Designing an antibody against an RlpA-like double-psi beta-barrel protein

The target is a bacterial RlpA-like protein double-psi beta-barrel domain-containing protein: MTKSTLVLATAALFLGASATQSQAQSRSGRAAYNLPSRHMTTAARYEPIGSILKVTNPHTGKTITVRVDGRGPYNGNRILDLSTGSFKALYGSLGRGVGPVKYTVIKRGK

The starting antibody Fv has a heavy chain (HC) and a light chain (LC), each numbered sequentially: VH: EVQLQESGPSLVKPSQTLSLTCSVTGDSDTDDNLSWIRKFPGNKLEYMGYINKNELTLYHPSLKSRISITRDTSKNQYYLQLNSVTTEDTATYYCARGGLEYWGQGTSVTVSS VL: DIVLTQSPATLSVTPGDSVSLSCRASQSVGKYLHWYQQKSHESPRLLIKYASILASGIPSRFSGSGSGTDFTLSINSVETEDFGMYFCQQSNSNVYTFGGGTKLEIK

Co-folded model of the target and the binder:
Amino acid sequence: MTKSTLVLATAALFLGASATQSQAQSRSGRAAYNLPSRHMTTAARYEPIGSILKVTNPHTGKTITVRVDGRGPYNGNRILDLSTGSFKALYGSLGRGVGPVKYTVIKRGK
Amino acid sequence: EVQLQESGPSLVKPSQTLSLTCSVTGDSDTDDNLSWIRKFPGNKLEYMGYINKNELTLYHPSLKSRISITRDTSKNQYYLQLNSVTTEDTATYYCARGGLEYWGQGTSVTVSS
Amino acid sequence: DIVLTQSPATLSVTPGDSVSLSCRASQSVGKYLHWYQQKSHESPRLLIKYASILASGIPSRFSGSGSGTDFTLSINSVETEDFGMYFCQQSNSNVYTFGGGTKLEIK
């Protein structure tokens, strides 16, 4: 019996776990904003309510921390629907309605 | 690829209302803002204002008493009204999407009696 | 209103020259400063976003620098298609403003 079979099974298991963990920790997409709010919050497509996200404008490197307080959006490649306070902090103003975004999950909600 | 096209009259008399339409096609971000900008003779650009996905508007303070920006979501069209025009409103008018990445061709408007 | 002052008003050059255009803001705009080119009878074309990021499809001879109040657009080895108007625009307030423009013309 060759040890080659055990090595292949072990390697496949590690690769599968790494890929899954990598996808859960960060995401890129587009963000919009919703009705006026000064709170640093967002709806999130992929993250449970109560999650804490470190959100970055990839064009400027500007980074903010937001709490997920809703679900969605579910259309297109939009992944966050930020409060107006969060959107202004990230993009400087509300003059654009959609912008590019990256985030990492600091704390996953329940 | 989003495309924008302005349309409306090329000549408007003083004291009348200027009414323009921006037709948007190829738009993957229908939630994005639509802005109006004008260029005066002499190459001066002025940001006039925007309308967002919730139909909330922001207007340049100098225009606030005369301007209205509206939209029709079923047609993906946006409208500019500018009341009580004078010869100083003679300009090329543009609509633009997002953070002004995409512009229409512009439409030339002359205000003259 | 945030006032953007561009200088010089006109820049006369020979193709192959390298040039720099200045934009100064009356108050800090961070990196929320953008550059546009407009040729006769055309719409403005985005060149540089967020002070220094080259827009899609723009030749690498264009570059931007600065933050806060002082910004520069540079063109390395001007080509004949580069002649026209150049505008800076800030997005650090909801009411966007534009500079008065710099005309780049053939000497």

All structures and outcomes here are computed predictions that have not been tested by experiment.

Round 1 swaps HC Asp32 to Tyr and LC Tyr96 to Trp. The aspartate hydrogen-bonds to the backbone of target Gly97 and Val98, while the tyrosine rests on target Gly95 and bonds to the Arg96 backbone. Predicted binding improves over the starting design, and both swaps enter the running best. HC Tyr32 gives up the backbone bonds but lies against target Val98. LC Trp96 bonds to target Ser93 and covers Gly95 and Arg96, and HC Asn33 gains a backbone bond to that arginine. Broader aromatic cover of this loop may outweigh the lost polar contacts.

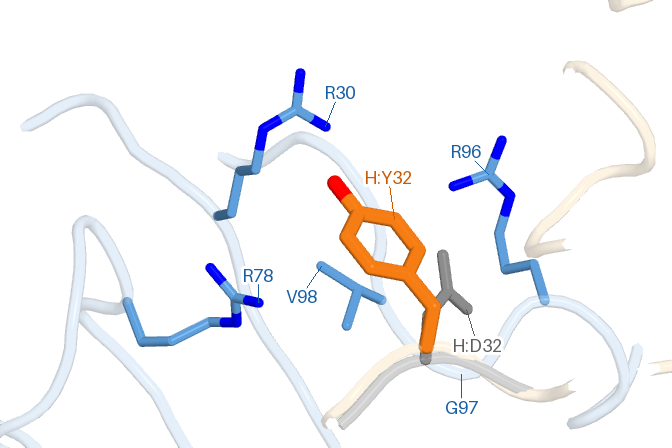
HC Asp32 (gray) to Tyr (orange) is shown with target Arg96, Gly97 and Val98 (blue). The close-ups each come from a single predicted structure, whose polar contacts are dashed; a bond that most other predictions lack is treated as absent in the text.

Round 2 swaps HC Asn33 to His and HC Ser35 to Leu. The asparagine bonds to target Tyr33 and the backbone from Leu94 to Arg96, and the serine grazes target Gly95. The pair is predicted to be strongly affinity-reducing. No reliable bound structure emerges, but larger side chains plausibly crowd the close approach to Gly95.

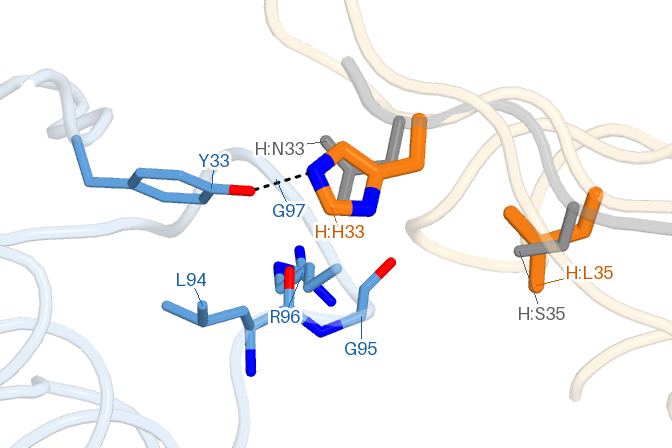
HC Asn33 to His and HC Ser35 to Leu are shown with target Tyr33 and Gly95.

Round 3 swaps HC Leu56 to Ala and LC Tyr50 to Leu. The leucine has no lasting contact, whereas the tyrosine lies against target His59 and Thr60. When these swaps enter the running best, predicted binding declines sharply. The antibody cannot be placed with confidence, and the missing aromatic ring is the likelier cause.

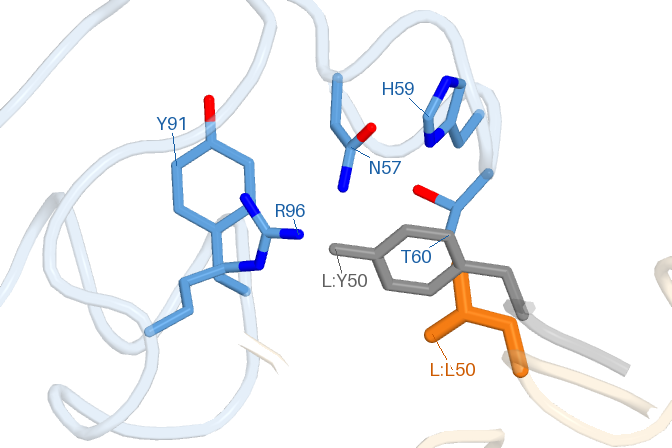
LC Tyr50 to Leu is shown with target His59 and Thr60.

Round 4 swaps HC Gly99, which grazes target Arg96, to Asp, and LC Tyr50, on target His59 and Thr60, to Trp. Predicted binding is improved, and both swaps are kept. LC Trp50 retains those partners and also reaches Arg96, probably because its ring system is larger. HC Asp99 still only brushes that arginine, which loses its salt bridge to HC Glu101.

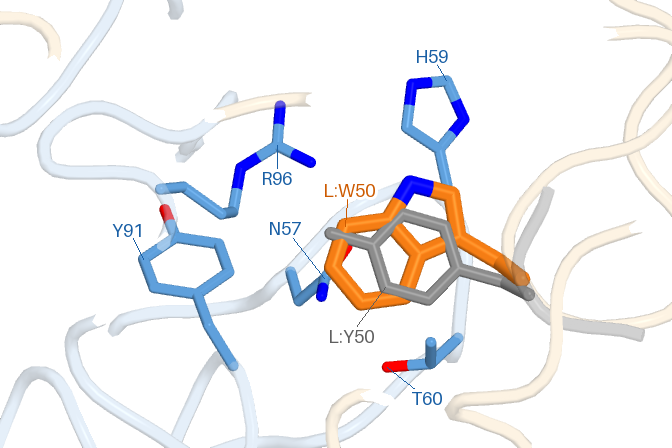
LC Tyr50 to Trp is shown with target His59, Thr60 and Arg96.

Round 5 swaps HC Tyr32 to Asp, LC Lys31 to His, LC Tyr32 to Asp and LC Ile53 to Glu. The old residues touch target Val98, Thr60, Leu90 through Gly92, and His59, respectively. Predicted binding deteriorates greatly versus the running best, leaving no dependable complex. Placing carboxylates at packing sites may cost too much in lost hydration.

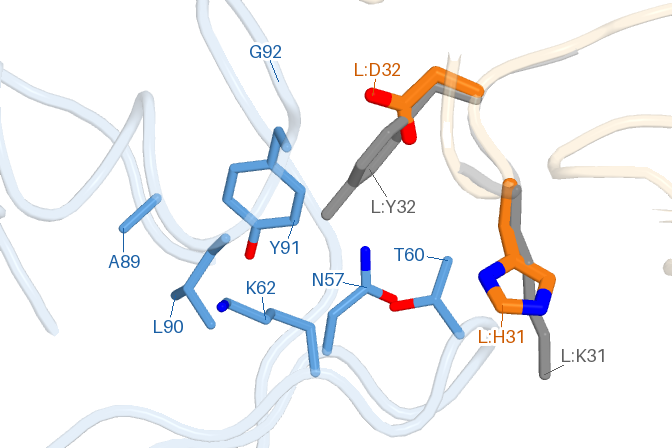
LC Tyr32 to Asp and LC Lys31 to His are overlaid on the earlier pose with target Thr60, Leu90 and Tyr91.

Round 6 swaps HC Tyr32 to Ser, HC Asn52 to Ser, HC Leu58 to Gly and LC Trp50 to Tyr. The old tyrosine touches target Val98, the asparagine bonds to target Tyr33, the leucine has no regular partner, and the tryptophan spans target His59, Thr60 and Arg96. The prediction classes this mutant as strongly affinity-reducing. HC Ser32 scarcely reaches Val98, HC Ser52 touches Tyr33 without bonding, and LC Tyr50 trades packing on Arg96 for a hydrogen bond. The smaller side chains probably fill the interface less well.

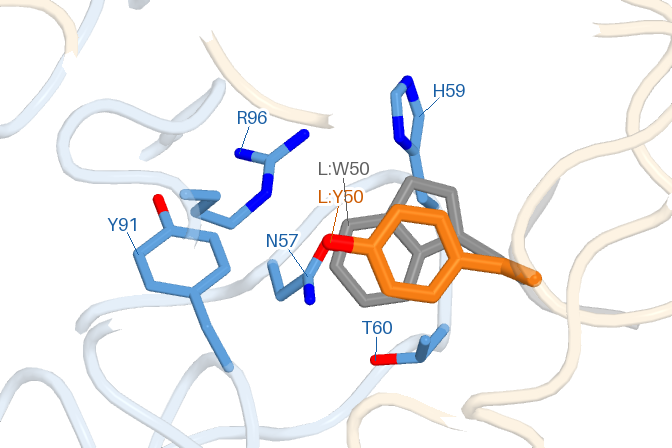
LC Trp50 to Tyr is shown with target His59, Thr60 and Arg96.

Round 7 swaps HC Ser35 to Ala, HC Glu55 to Asp, LC Tyr32 to Asn and LC Asn94 to Gln. Only the tyrosine makes substantial contact, lying along target Leu90 through Gly92 and bonding to the Leu90 backbone. With these swaps, predicted binding improves, and all four are carried forward. LC Asn32 largely lets go, but LC Gln94 meets target Ser93 and bonds to the Leu94 backbone, and HC Asp99 settles against target Arg96. Glutamine's extra reach may explain the gain, although its effect is not isolated.

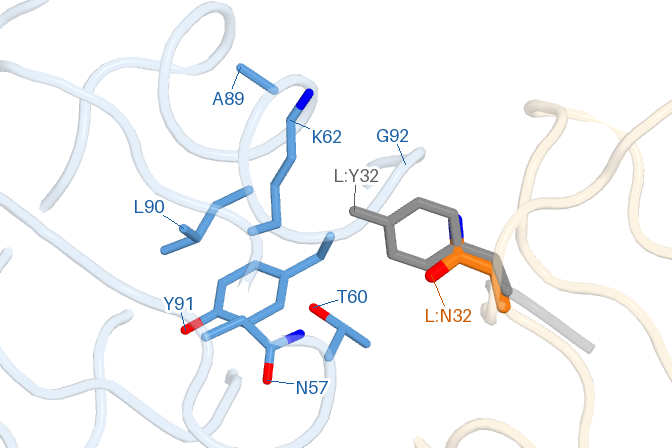
LC Tyr32 to Asn is shown with target Leu90, Tyr91 and Gly92.

Round 8 swaps HC Tyr32, on target Val98, to Glu, and LC Lys31, on target Thr60, to Tyr. Modelled binding is greatly weakened. Both contacts persist, and HC Glu32 adds a salt bridge to target Arg30, but HC Asn33 loses its backbone bond to target Arg96. The new charge pair apparently cannot make up for a poorer fit against the loop.

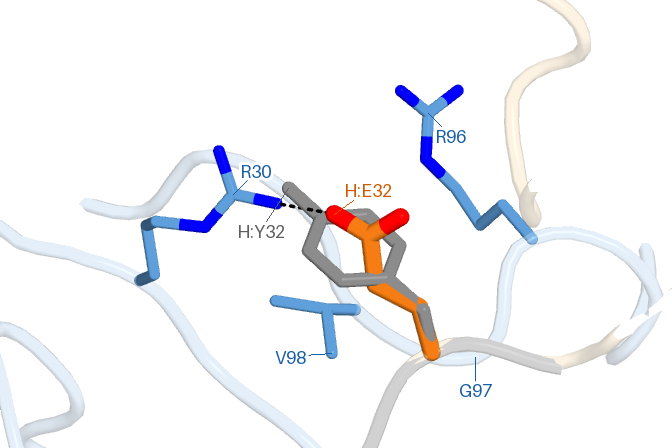
HC Tyr32 to Glu is shown with target Arg30 and Val98.

Round 9 swaps HC Asn33 and HC Gly98 each to Pro. The asparagine bonds along target Leu94 through Arg96, and the glycine skims the same loop. Predicted binding deteriorates steeply versus the running best. Both prolines touch Arg96, but the asparagine's bonds vanish, as does the salt bridge from HC Lys53 to target Asp81. Proline has neither a backbone NH nor a polar side chain, which likely makes it a poor partner for exposed backbone.

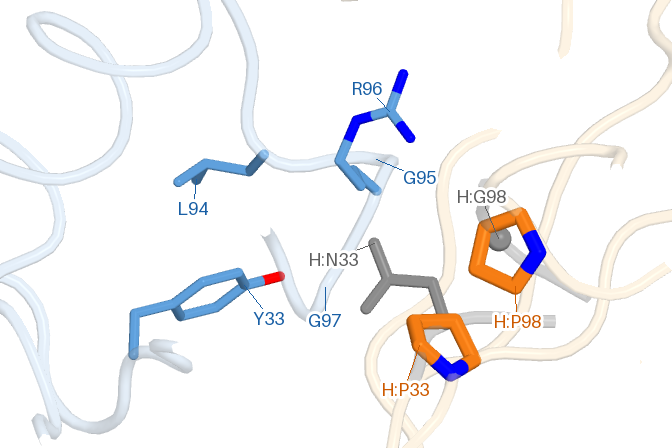
HC Asn33 to Pro and HC Gly98 to Pro are shown with target Gly95, Arg96 and Gly97.

Round 10 swaps HC Asn54 to Met and HC Leu56 to Ile. The asparagine bonds to target Asn34 and touches Leu35, and the leucine meets target Pro36. The pair is predicted to be affinity-neutral and is not kept. HC Met54 lies against target Tyr33 and Asn34, while HC Ile56 loses steady contact. New packing may offset the losses.

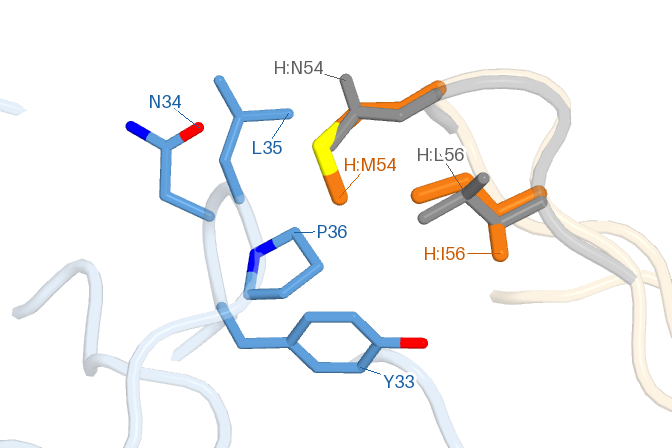
HC Asn54 to Met and HC Leu56 to Ile are shown with target Tyr33 through Pro36.

Round 11 swaps HC Asn33 to Gln, HC Lys53 to Phe, LC Lys49 to Tyr and LC Ser91 to Ile. HC Asn33 holds the target's Gly95 loop, and HC Lys53 pairs with target Asp81 and bonds to the Tyr33 backbone. LC Lys49 grazes target His59, and the LC Ser91 backbone bonds to target Ser93. When the swaps are introduced, predicted binding declines severely. No trustworthy pose results, perhaps because added bulk disrupts several polar anchors together.

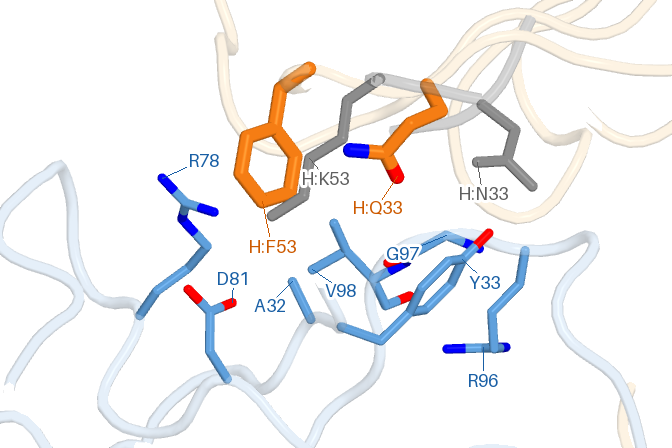
HC Asn33 to Gln and HC Lys53 to Phe are shown with target Tyr33, Asp81 and Arg96.

Round 12 swaps HC Tyr32 to Ala, HC Asn33 to Ser, HC Asn54 to Thr and LC Trp96 to Ala. HC Asn54 bonds to target Asn34, and the others line the target loop from Ser93 to Val98. Computed binding is much weakened. HC Ser33 keeps only a bond to the target Gly95 backbone, and the other new residues make little or no contact. Shrinking these side chains probably leaves the loop unsupported.

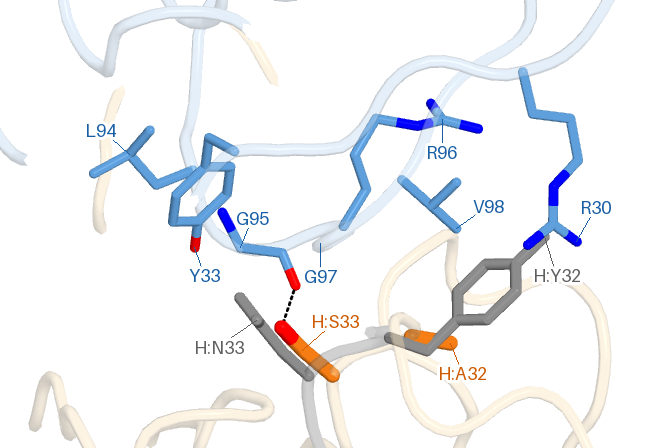
HC Asn33 to Ser and HC Tyr32 to Ala are shown with target Gly95, Arg96 and Val98.

Round 13 swaps HC Tyr50, on target Leu94 and Gly95, to Ile, and HC Asn52, bonded to target Tyr33, to Leu. Predicted binding falls far below the running best. HC Ile50 touches Gly95 and HC Leu52 takes over Leu94, but the bond to Tyr33 is gone. HC Asn33 also releases target Arg96, and HC Lys53 releases target Asp81, suggesting that aliphatic packing here shifts the neighbouring anchors.

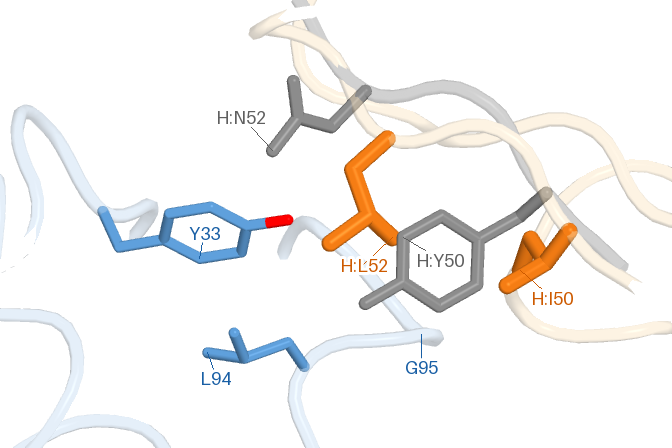
HC Tyr50 to Ile and HC Asn52 to Leu are shown with target Tyr33, Leu94 and Gly95.

Round 14 swaps HC Asp29, which grazes target Arg78, to Arg, and HC Lys53, the partner of target Asp81, Tyr33 and Asn34, to Tyr. The mutant is predicted to be strongly affinity-reducing. HC Arg29 sits near target Arg30, and HC Tyr53 only brushes target Tyr33. Charge repulsion and the lost salt bridge could both contribute.

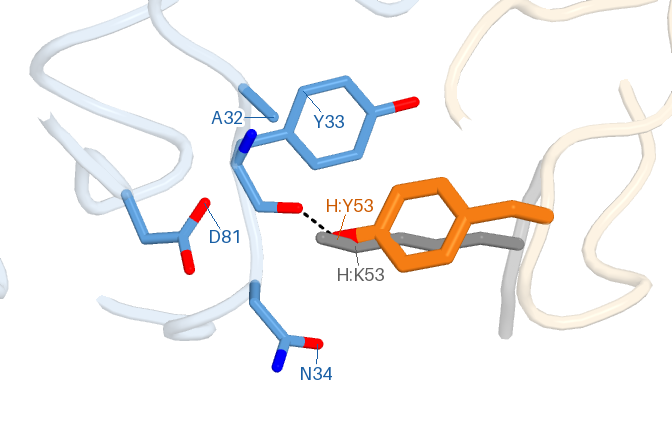
HC Lys53 to Tyr is shown with target Tyr33, Asn34 and Asp81.

Round 15 swaps HC Tyr32, on target Val98, to Met, and LC Trp96, which engages target Ser93, Gly95 and Arg96, to Gln. With this pair, predicted binding declines sharply. HC Met32 still meets Val98, but LC Gln96 hardly reaches the loop, and HC Lys53 loses target Asp81. Removal of the broad indole ring seems the likelier cause.

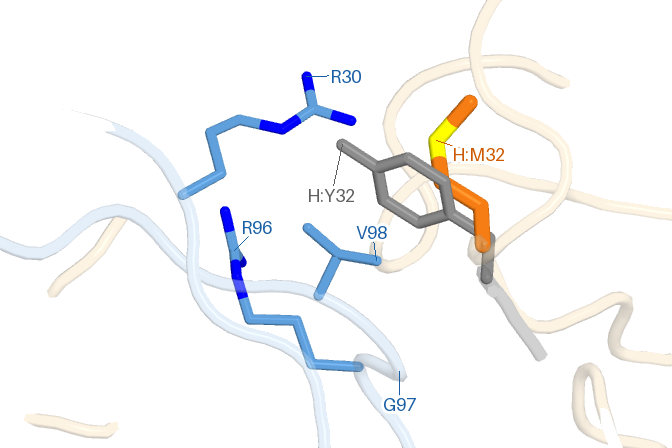
HC Tyr32 to Met is shown with target Gly97 and Val98.

Round 16 swaps LC Ile53, on target His59, to Val, and LC Ser93, which grazes the target's own Ser93, to Ile. Predicted binding is left essentially unchanged, and the running best stands. LC Val53 keeps the histidine contact, so a smaller hydrophobic group seems sufficient, while LC Ile93 finds no stable partner. As in round 10, HC Asn33 loses its bond to target Tyr33 without evident cost.

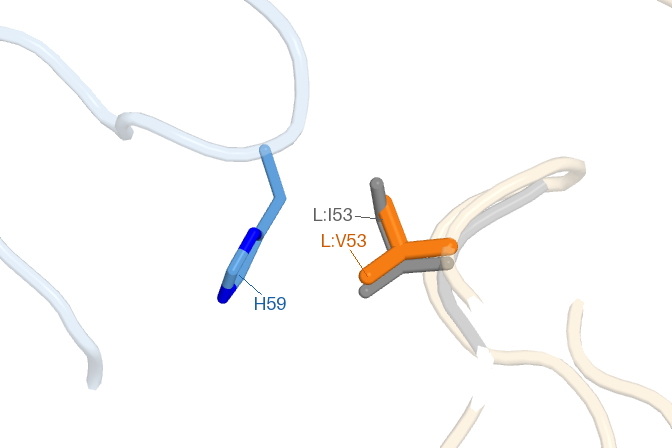
LC Ile53 to Val is shown with target His59.

The best design overall comes from round 7 and is predicted to bind far better than the start, with a confidently modelled interface. It carries HC Tyr32, Ala35, Asp55 and Asp99, and LC Asn32, Trp50, Gln94 and Trp96: VH: EVQLQESGPSLVKPSQTLSLTCSVTGDSDTDYNLAWIRKFPGNKLEYMGYINKNDLTLYHPSLKSRISITRDTSKNQYYLQLNSVTTEDTATYYCARGDLEYWGQGTSVTVSS VL: DIVLTQSPATLSVTPGDSVSLSCRASQSVGKNLHWYQQKSHESPRLLIKWASILASGIPSRFSGSGSGTDFTLSINSVETEDFGMYFCQQSNSQVWTFGGGTKLEIK

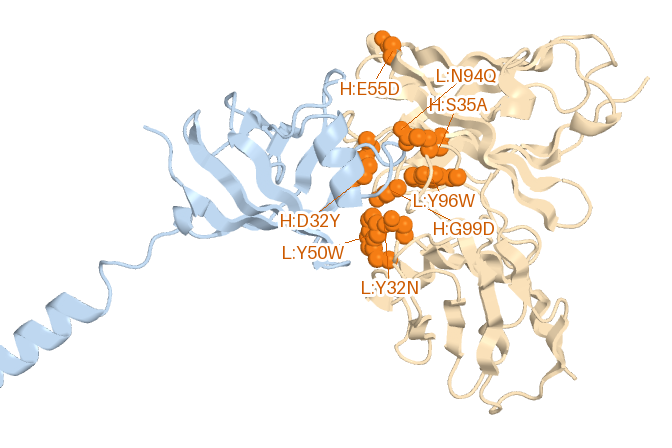
The final complex shows the target in pale blue, the binder in pale orange and the changed side chains as orange spheres.

The predictions favor a binder that grips the target loop from Ser93 to Val98, although every round combines swaps, so individual roles remain inferences. The loop's backbone suits amides at HC Asn33 and LC Gln94, surrounded by aromatic rings at HC Tyr32, HC Tyr50 and LC Trp96. On one flank, the large ring of LC Trp50 spans target His59, Thr60, Tyr91 and Arg96. On the other, polar HC Asn52 bonds to target Tyr33, and positive HC Lys53 pairs with target Asp81. HC positions 54 and 56 and LC positions 53 and 93 appear more tolerant. The predictions disfavor replacing HC Asn33 or HC Lys53, exchanging these aromatic rings for small, flexible or acidic side chains, and placing positive charge beside target Arg30.